Shaping a minibinder for tRNA 5-carboxymethoxyuridine methyltransferase

A tryptophan is the landmark of this site on tRNA 5-carboxymethoxyuridine methyltransferase from Ignatzschineriaceae, the target of a 71-residue helical minibinder. Nothing here is measured in an assay; all structures and effects on binding are a model's predictions.

Target sequence: MADTIEPVKTSDIHQENLSLSESQGKRFNQLSPRFTRNIYDTFKGRLRLAILERDFTTLGFHQSSLNILDIGAGQGQFALQLASQGHQLTLLEPSKEMLELAESRFLEAQLSATFLHTSVEKLPTLALPQYDLITCHAMIEWLEDPYQLFQLIKSHIKPEGILSLLFYNREGLIYHNLIRGNFRYIARGNFAGEQGGLTPISPIDYHELEQYLNDHKIQILKKSGIRTYYDFMQPEARKRISEEDHLKMELLYSENPDYLPHARYHHWLLQF

Starting binder: EVRYGGMTRVEARAMFRFLVEQFDEDEDIVFQMLDAMAFPGDTSEDARYARRLFRKQRRRYEREIRRLLGR

Co-folded model of the target and the binder:
């Protein structure tokens, strides 16, 4: 018999969440400023959010409240942004400590969501609705088989529903190490596709991903690069340019296909 | 199952995200640290460097990392 996590009824979640939220709120307030700061106050965070918001404008939704599942939600900062816009969020996160932080952030913002302490592998056994949008950000590279994600979520995405996929780009990792002369690190081949699953994490080969999606008739609506040049700049040149000018330039080149191959991350919008 | 210096894959992802997103560390450095922990028999200079970085990061953020891992 499969070990399943039964959906928690609203009344049970409400009572348990109130007690846990009070405890998590106190823990959150006692953390150092570095641990509690808004990730969107850094350049990397600002750029990621700006690209995500731009790319979501292509979804064509007007001012309706969407039902959204955030897979690998971490401490919930992106989900919180979506909830603040009036969307209904379900957060799925296997790390108890990360999910407790997410609960505390929602409590402090006076927003609610459904919080599921489970792994994505168990998603097909859960009695959950279908969603208008599923987000899976910085997560698939951590699955033993990254492409398993698409089979795991297909029963929970509405017809014409969107998958927002954000992933760590293998070619970006390789290029970043090439220009630094880290040849031994590259030669070890500690990436999932090169060693048959022995690598600790699987930076994504976007060529293989595209082939997989095409073979399974999953439509790619948009591709964007995140940090297409910034990490590769000479440090002195990078420091001479303001963060605002870097943001403008990265936003421009994030949509240019010629600059996606080396981007540190990709963001793709997909439709089943 | 691959372990990362006593961490599960779930815990390693949580640590990676905090170091990169919250503490603004470079993805390559954190990835190299995790790689070195997954292959403890690697005695190369690169692996020794990565392990020194991990010990430095653990000391620097010891309280936060323990809380993140529930320890």
């Amino acid at each position: 018999m499969a070990d399943t996590i039964e959906p928690v009824k609203t009344s049970d979640i409400h009572q348990e969440n109130l007690s846990l939220s009070e405890s998590q709120g106190k823990r959150f307030n006692q953390l150092s400023p570095r641990f509690t700061r808004n990730i969107y106050d850094t350049f990397k965070g600002r750029l990621r959010l700006a690209i995500l918001e731009r790319d979501f404008t292509t979804l064509g939704f007007h001012q309706s409240s969407l039902n959204i599942l955030d897979i690998g939600a971490g401490q919930g900062q992106f989900a919180l942004q979506l909830a603040s816009q009036g969307h209904q969020l379900t957060l799925l996160e296997p790390s108890k400590e990360m999910l407790e932080l997410a609960e505390s952030r929602f409590l402090e913002a006076q927003l609610s969501a459904t919080f599921l302490h489970t792994s994505v592998e168990k998603l097909p056994t859960l009695a959950l609705p279908q969603y208008d949008l599923i987000t899976c950000h910085a997560m698939i590279e951590w699955l033993e088989d990254p492409y398993q994600l698409f089979q795991l979520i297909k029963s929970h995405i509405k017809p014409e529903g969107i998958l927002s996929l954000l992933f760590y780009n293998r070619e970006g990792l390789i290029y970043h190490n090439l220009i630094r002369g880290n040849f031994r690190y590259i030669a070890r081949g500690n990436f999932a596709g090169e060693q048959g699953g022995l690598t600790p994490i699987s930076p994504i080969d976007y060529h293989e991903l595209e082939q997989y999606l095409n073979d399974h008739k999953i439509q790619i609506l948009k591709k964007s690069g995140i940090r297409t040049y910034y990490d590769f700049m000479q440090p002195e040149a990078r420091k001479r340019i303001s963060e605002e000018d870097h943001l403008k330039m990265e936003l421009l080149y994030s949509e240019n296909p010629d600059y996606l191959p080396h981007a540190r991350y990709h963001h793709w919008l997909l439709q089943f | 199952e691959v372990r990362y210096g006593g961490m599960t894959r779930v815990e390693a992802r949580a640590m990676f995200r905090f170091l990169v997103e919250q503490f603004d560390e470079d993805e390559d450095i954190v990835f190299q640290m995790l790689d070195a922990m997954a292959f403890p028999g690697d005695t190369s200079e690169d692996a020794r460097y990565a392990r020194r970085l991990f010990r430095k990061q653990r000391r620097r953020y010891e309280r936060e990392i323990r809380r993140l891992l529930g320890r």

Each trial changes the incumbent, meaning the best binder so far, and is compared with it.

1. Q: If you change Glu27 to Ile and Glu64 to Val, what outcome would you anticipate? A: A large predicted decline. In helix 2, Glu27 forms salt bridges with the target's Lys44, Arg227 and Arg264, while Glu64 in helix 3 hydrogen-bonds to target Ser32. The variant cannot be placed reliably. Lost charge pairing is a plausible cause, though neither change is tested alone.

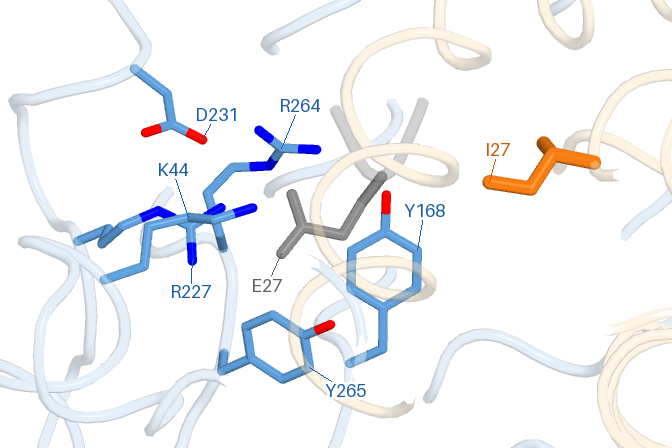
Glu27 to Ile, overlaid on the incumbent's pose, with the old side chain gray, the new one orange and target residues, including Lys44, Arg227 and Arg264, blue. Here and below, any dashes link polar atoms that lie close in one sampled model; the text goes by what most predictions agree on, which may be fewer bonds.

2. Q: Does pairing Glu27 to Ile with Asp35 to Met impair binding? A: Yes, predicted binding is severely impaired. Asp35, also in helix 2, pairs with target Arg188, so two acids facing positive charges become nonpolar. Again no dependable pose emerges. The repeated loss of Glu27 makes it a suspect without proving it responsible.

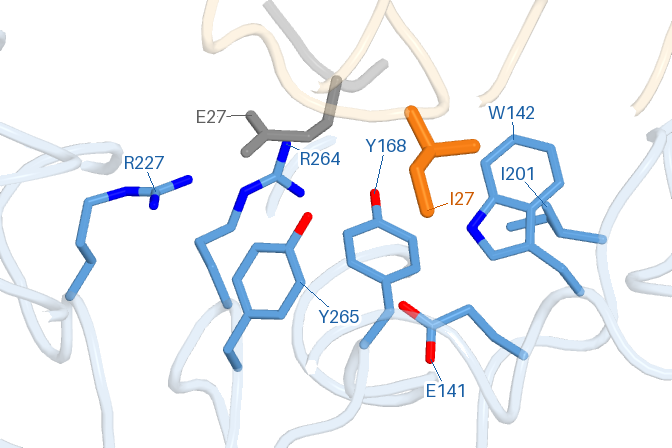
Glu27 to Ile near target Tyr168, Arg227, Arg264 and Tyr265.

3. Q: Does Phe18 to Gly weaken binding? A: Yes, in the model it does. This helix 1 ring rests against the target's Phe35, Gln75, Met98 and Leu101. Glycine only grazes Gln75 and Met98, and the binder shifts. Removing the ring probably costs nonpolar packing and may loosen the helix.

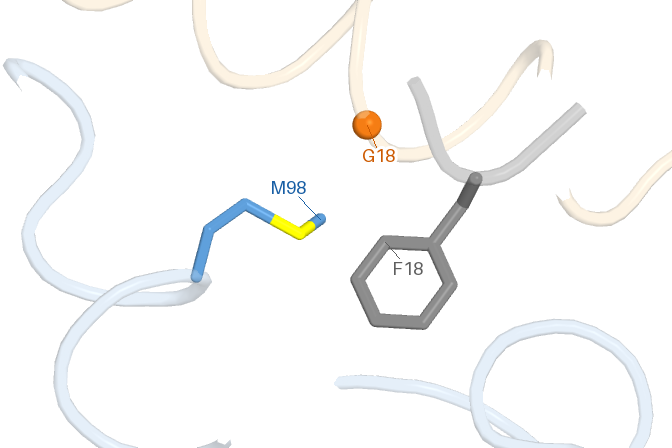
Phe18 to Gly beside target Met98, with the old binder overlaid on the new pose.

4. Q: What would you expect from Arg13 to Phe? A: A large predicted improvement. In helix 1, arginine pairs with target Glu93 and hydrogen-bonds to the target backbone at Gly72 and Ala138. Phenylalanine gives up those bonds but still lies against target Met139 and Trp142, and the pose shifts. A ring may suit these nonpolar neighbours better than a charge that must shed water. This variant becomes the incumbent.

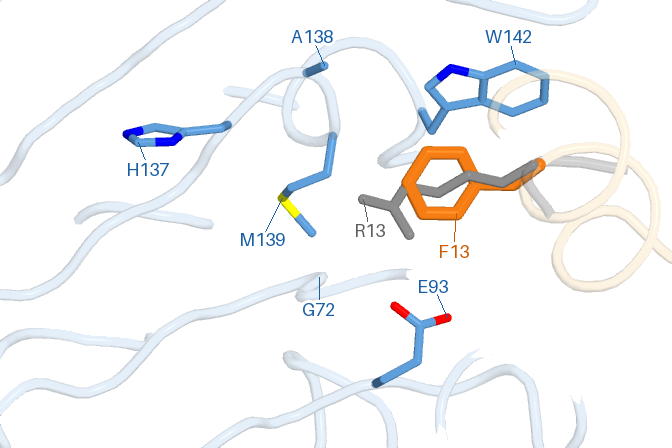
Arg13 to Phe among target Gly72, Glu93, Ala138, Met139 and Trp142.

5. Q: Do Arg9 to Leu and Tyr61 to Phe together impair binding? A: Yes, modelled binding suffers greatly. Arg9 in helix 1 hydrogen-bonds to the backbone of target Trp142 and Pro200, and Tyr61 in helix 3 leans on target Met98. Leucine's side chain cannot make such bonds, but with two changes and no trustworthy pose, the cause remains uncertain.

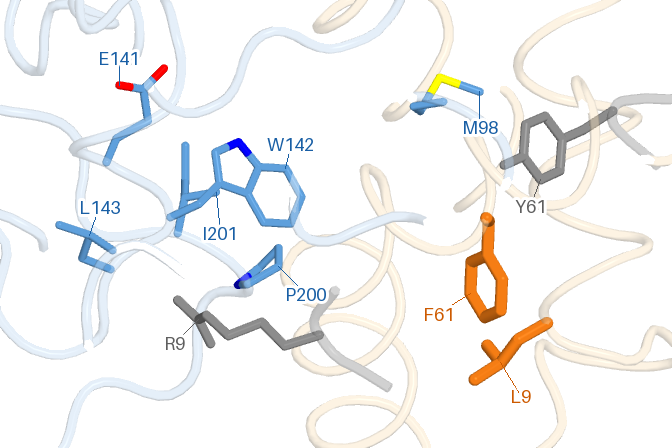
Arg9 to Leu and Tyr61 to Phe, overlaid on the incumbent's pose, near target Met98, Trp142 and Pro200.

6. Q: Does Ile65 to Tyr weaken binding? A: No, predicted binding looks unaffected. Tyrosine keeps this helix 3 position against the target's Glu97 and Met98, reaches its Leu101 and hydrogen-bonds to its Glu100. The new bond may merely replace one with water. The incumbent keeps isoleucine.

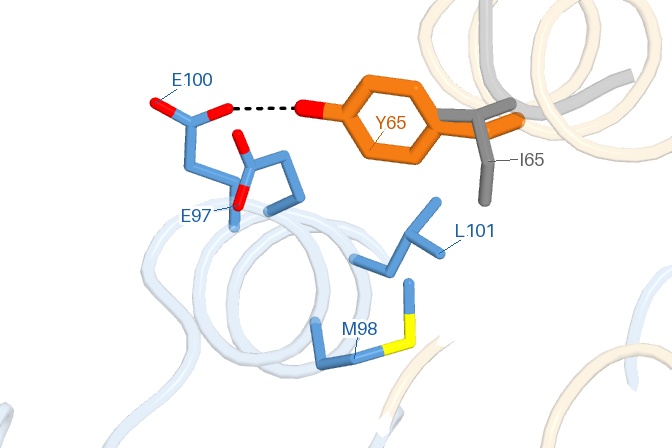
Ile65 to Tyr beside target Glu97, Met98, Glu100 and Leu101.

7. Q: If you try Asp24 to Arg with Asp42 to Trp, what would you anticipate? A: A steep decline in computed binding. Both loop aspartates form salt bridges, Asp24 with target Lys44 and Asp42 with target Arg184 and Arg188. Their replacements make only faint contact. Losing these charge pairs probably hurts, although the two effects cannot be separated.

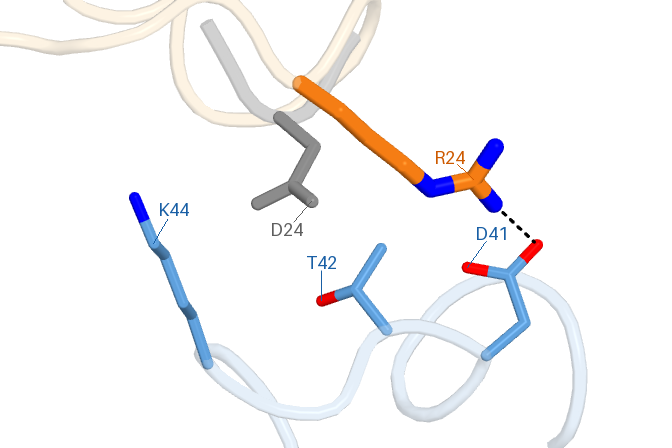
Asp24 to Arg near target Asp41, Thr42 and Lys44.

8. Q: Does Arg9 to Glu impair binding? A: Yes, predicted binding is far poorer. The hydrogen bonds to the backbone of target Trp142 and Pro200 disappear, the pose shifts, and binder Asp26 loses its salt bridge to target Arg264. Glutamate, like leucine earlier, offers no side-chain donor for backbone carbonyls, suggesting that arginine's bonds help hold the binder in place.

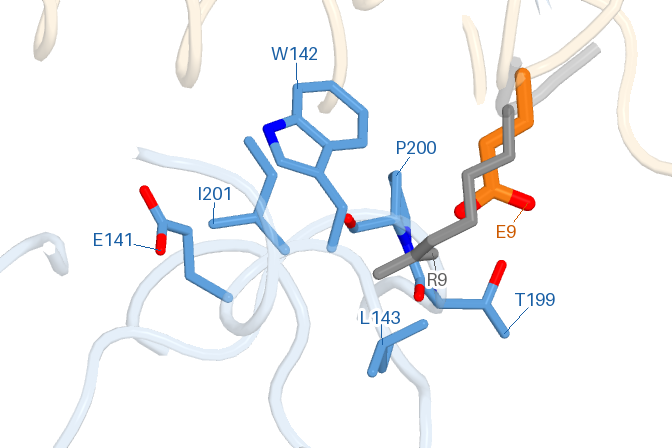
Arg9 to Glu near target Glu141, Trp142 and Pro200.

9. Q: Do Val2 to Ile and Met15 to Phe weaken binding? A: No, they are predicted to strengthen it. Neither position 2, in a loop, nor position 15, in helix 1, touches the target steadily before or after, so their contacts offer no explanation. Elsewhere, binder Tyr4, Phe31 and Phe39 gain contact with target Thr199, Leu173 and Arg188 respectively, perhaps through repacking within the binder. Both changes are carried forward.

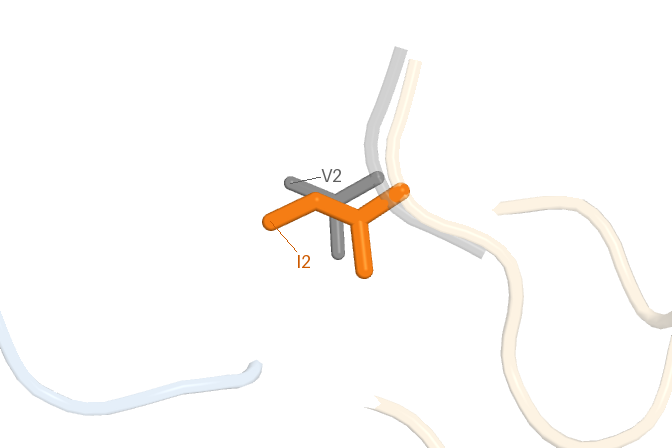
Val2 to Ile, with no target residue near enough to draw.

10. Q: What would you expect from Val10 to Lys plus Leu68 to Val? A: A large predicted decline. In helix 1, lysine keeps contact with target Pro94 but loses the adjacent Ser95. In helix 3, valine still meets target Phe35 and Leu101, but its backbone no longer hydrogen-bonds to target Arg34. Either loss could contribute.

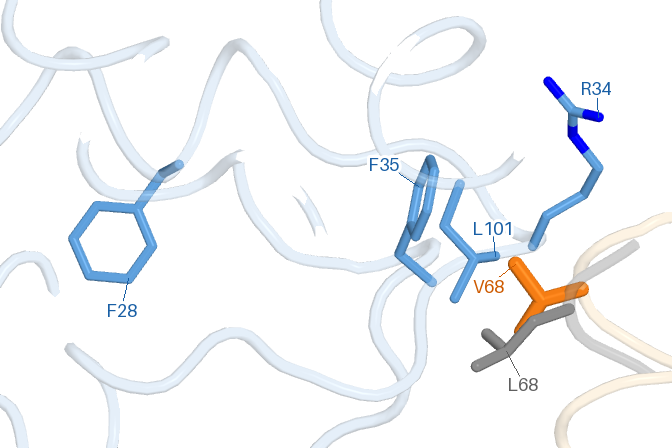
Leu68 to Val near target Arg34, Phe35 and Leu101.

11. Q: Do Phe31 to Lys and Ser44 to Asn impair binding? A: No; modelled binding is left intact. Phe31 in helix 2 nestles among the target's Trp142, Tyr168, Leu173, Pro200 and Ile201. Lysine retains part of that packing and hydrogen-bonds to target Tyr185, while loop position 44 loses only a glancing contact with target Arg184. Neither change is kept.

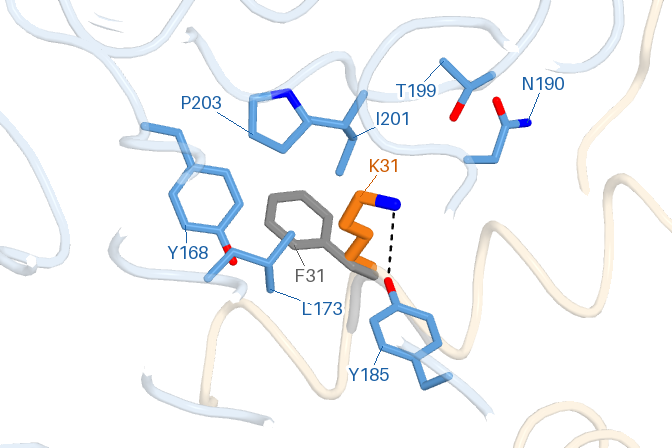
Phe31 to Lys among target Leu173, Tyr185, Ile201 and Pro203.

12. Q: Does Phe31 to Leu weaken binding? A: No, computed binding looks much the same. Leucine preserves the ring's contacts except with target Leu173, so aromatic character seems unnecessary here. The incumbent stands.

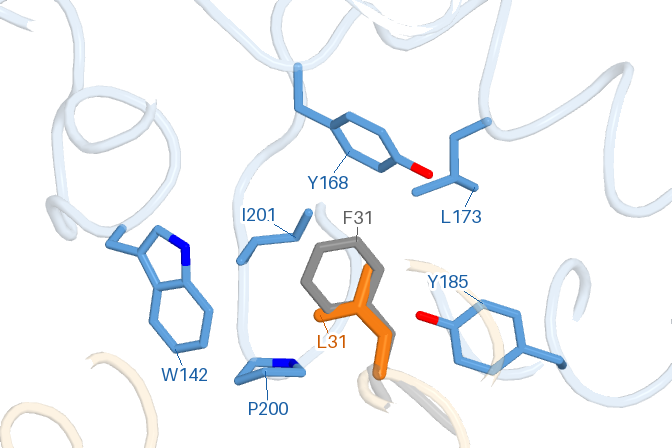
Phe31 to Leu among target Trp142, Tyr168, Pro200 and Ile201.

13. Q: If you change Phe31 to Gly, what would you anticipate? A: Essentially no change in predicted binding. Glycine abandons the ring's packing and just brushes target Tyr185, while binder Arg9 and Phe16 gain packing against target Pro200 and Ile201 respectively. With lysine, leucine and glycine all tolerated, Phe31 apparently contributes less than its contacts suggest. Glycine is not adopted.

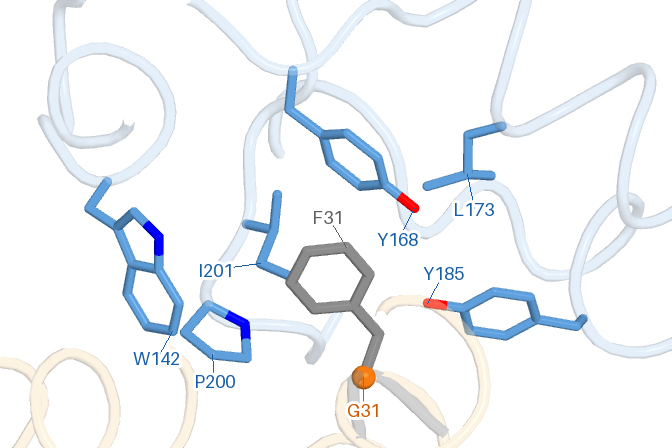
Phe31 to Gly near target Trp142, Tyr185, Pro200 and Ile201.

14. Q: Does Phe39 to Asn impair binding? A: No; binding is predicted to stay about level. This loop phenylalanine lies against target Arg188 and Thr199, whereas asparagine scarcely reaches that arginine. The packing appears dispensable, and the incumbent remains.

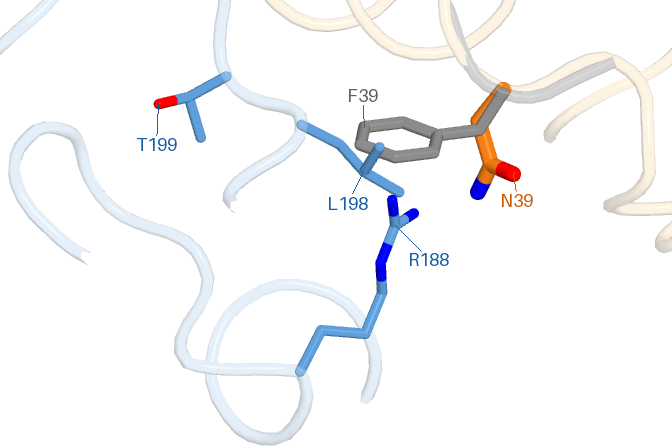
Phe39 to Asn beside target Arg188, Leu198 and Thr199.

The best design comes from trial 9 and carries Val2 to Ile, Arg13 to Phe and Met15 to Phe. It has a confidently modelled interface and is predicted to bind far better than the start.

Final binder: EIRYGGMTRVEAFAFFRFLVEQFDEDEDIVFQMLDAMAFPGDTSEDARYARRLFRKQRRRYEREIRRLLGR

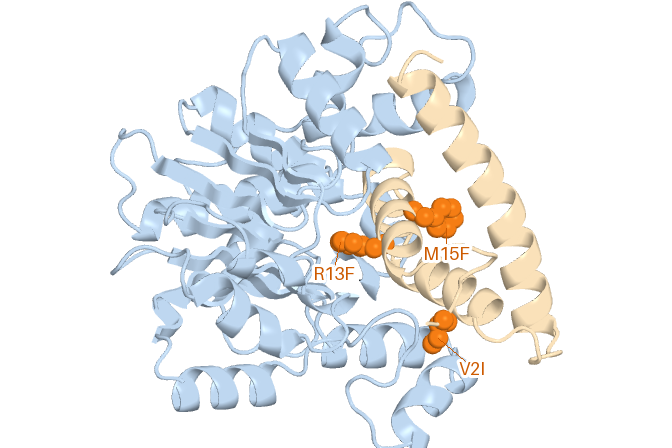
The final complex, with the target pale blue, the binder pale orange and side chains that differ from the start as orange spheres.

Against this target, the predictions favor a helix 1 with phenylalanine at 13 against target Met139 and Trp142, a bulky nonpolar residue at 18 against target Met98, and arginine at 9 to bond with the target's backbone. Binder Ile2 and Phe15 are favored as a pair, apparently acting indirectly, while positions 31, 39 and 65 tolerate the replacements tried.

On the less certain evidence of paired changes, the predictions also favor keeping binder Val10 and Leu68, along with acids at 24, 27, 35 and 42 facing the target's lysine and arginines. They argue against making those acids nonpolar or positive, reversing the charge at 9, or stripping the side chain from 18.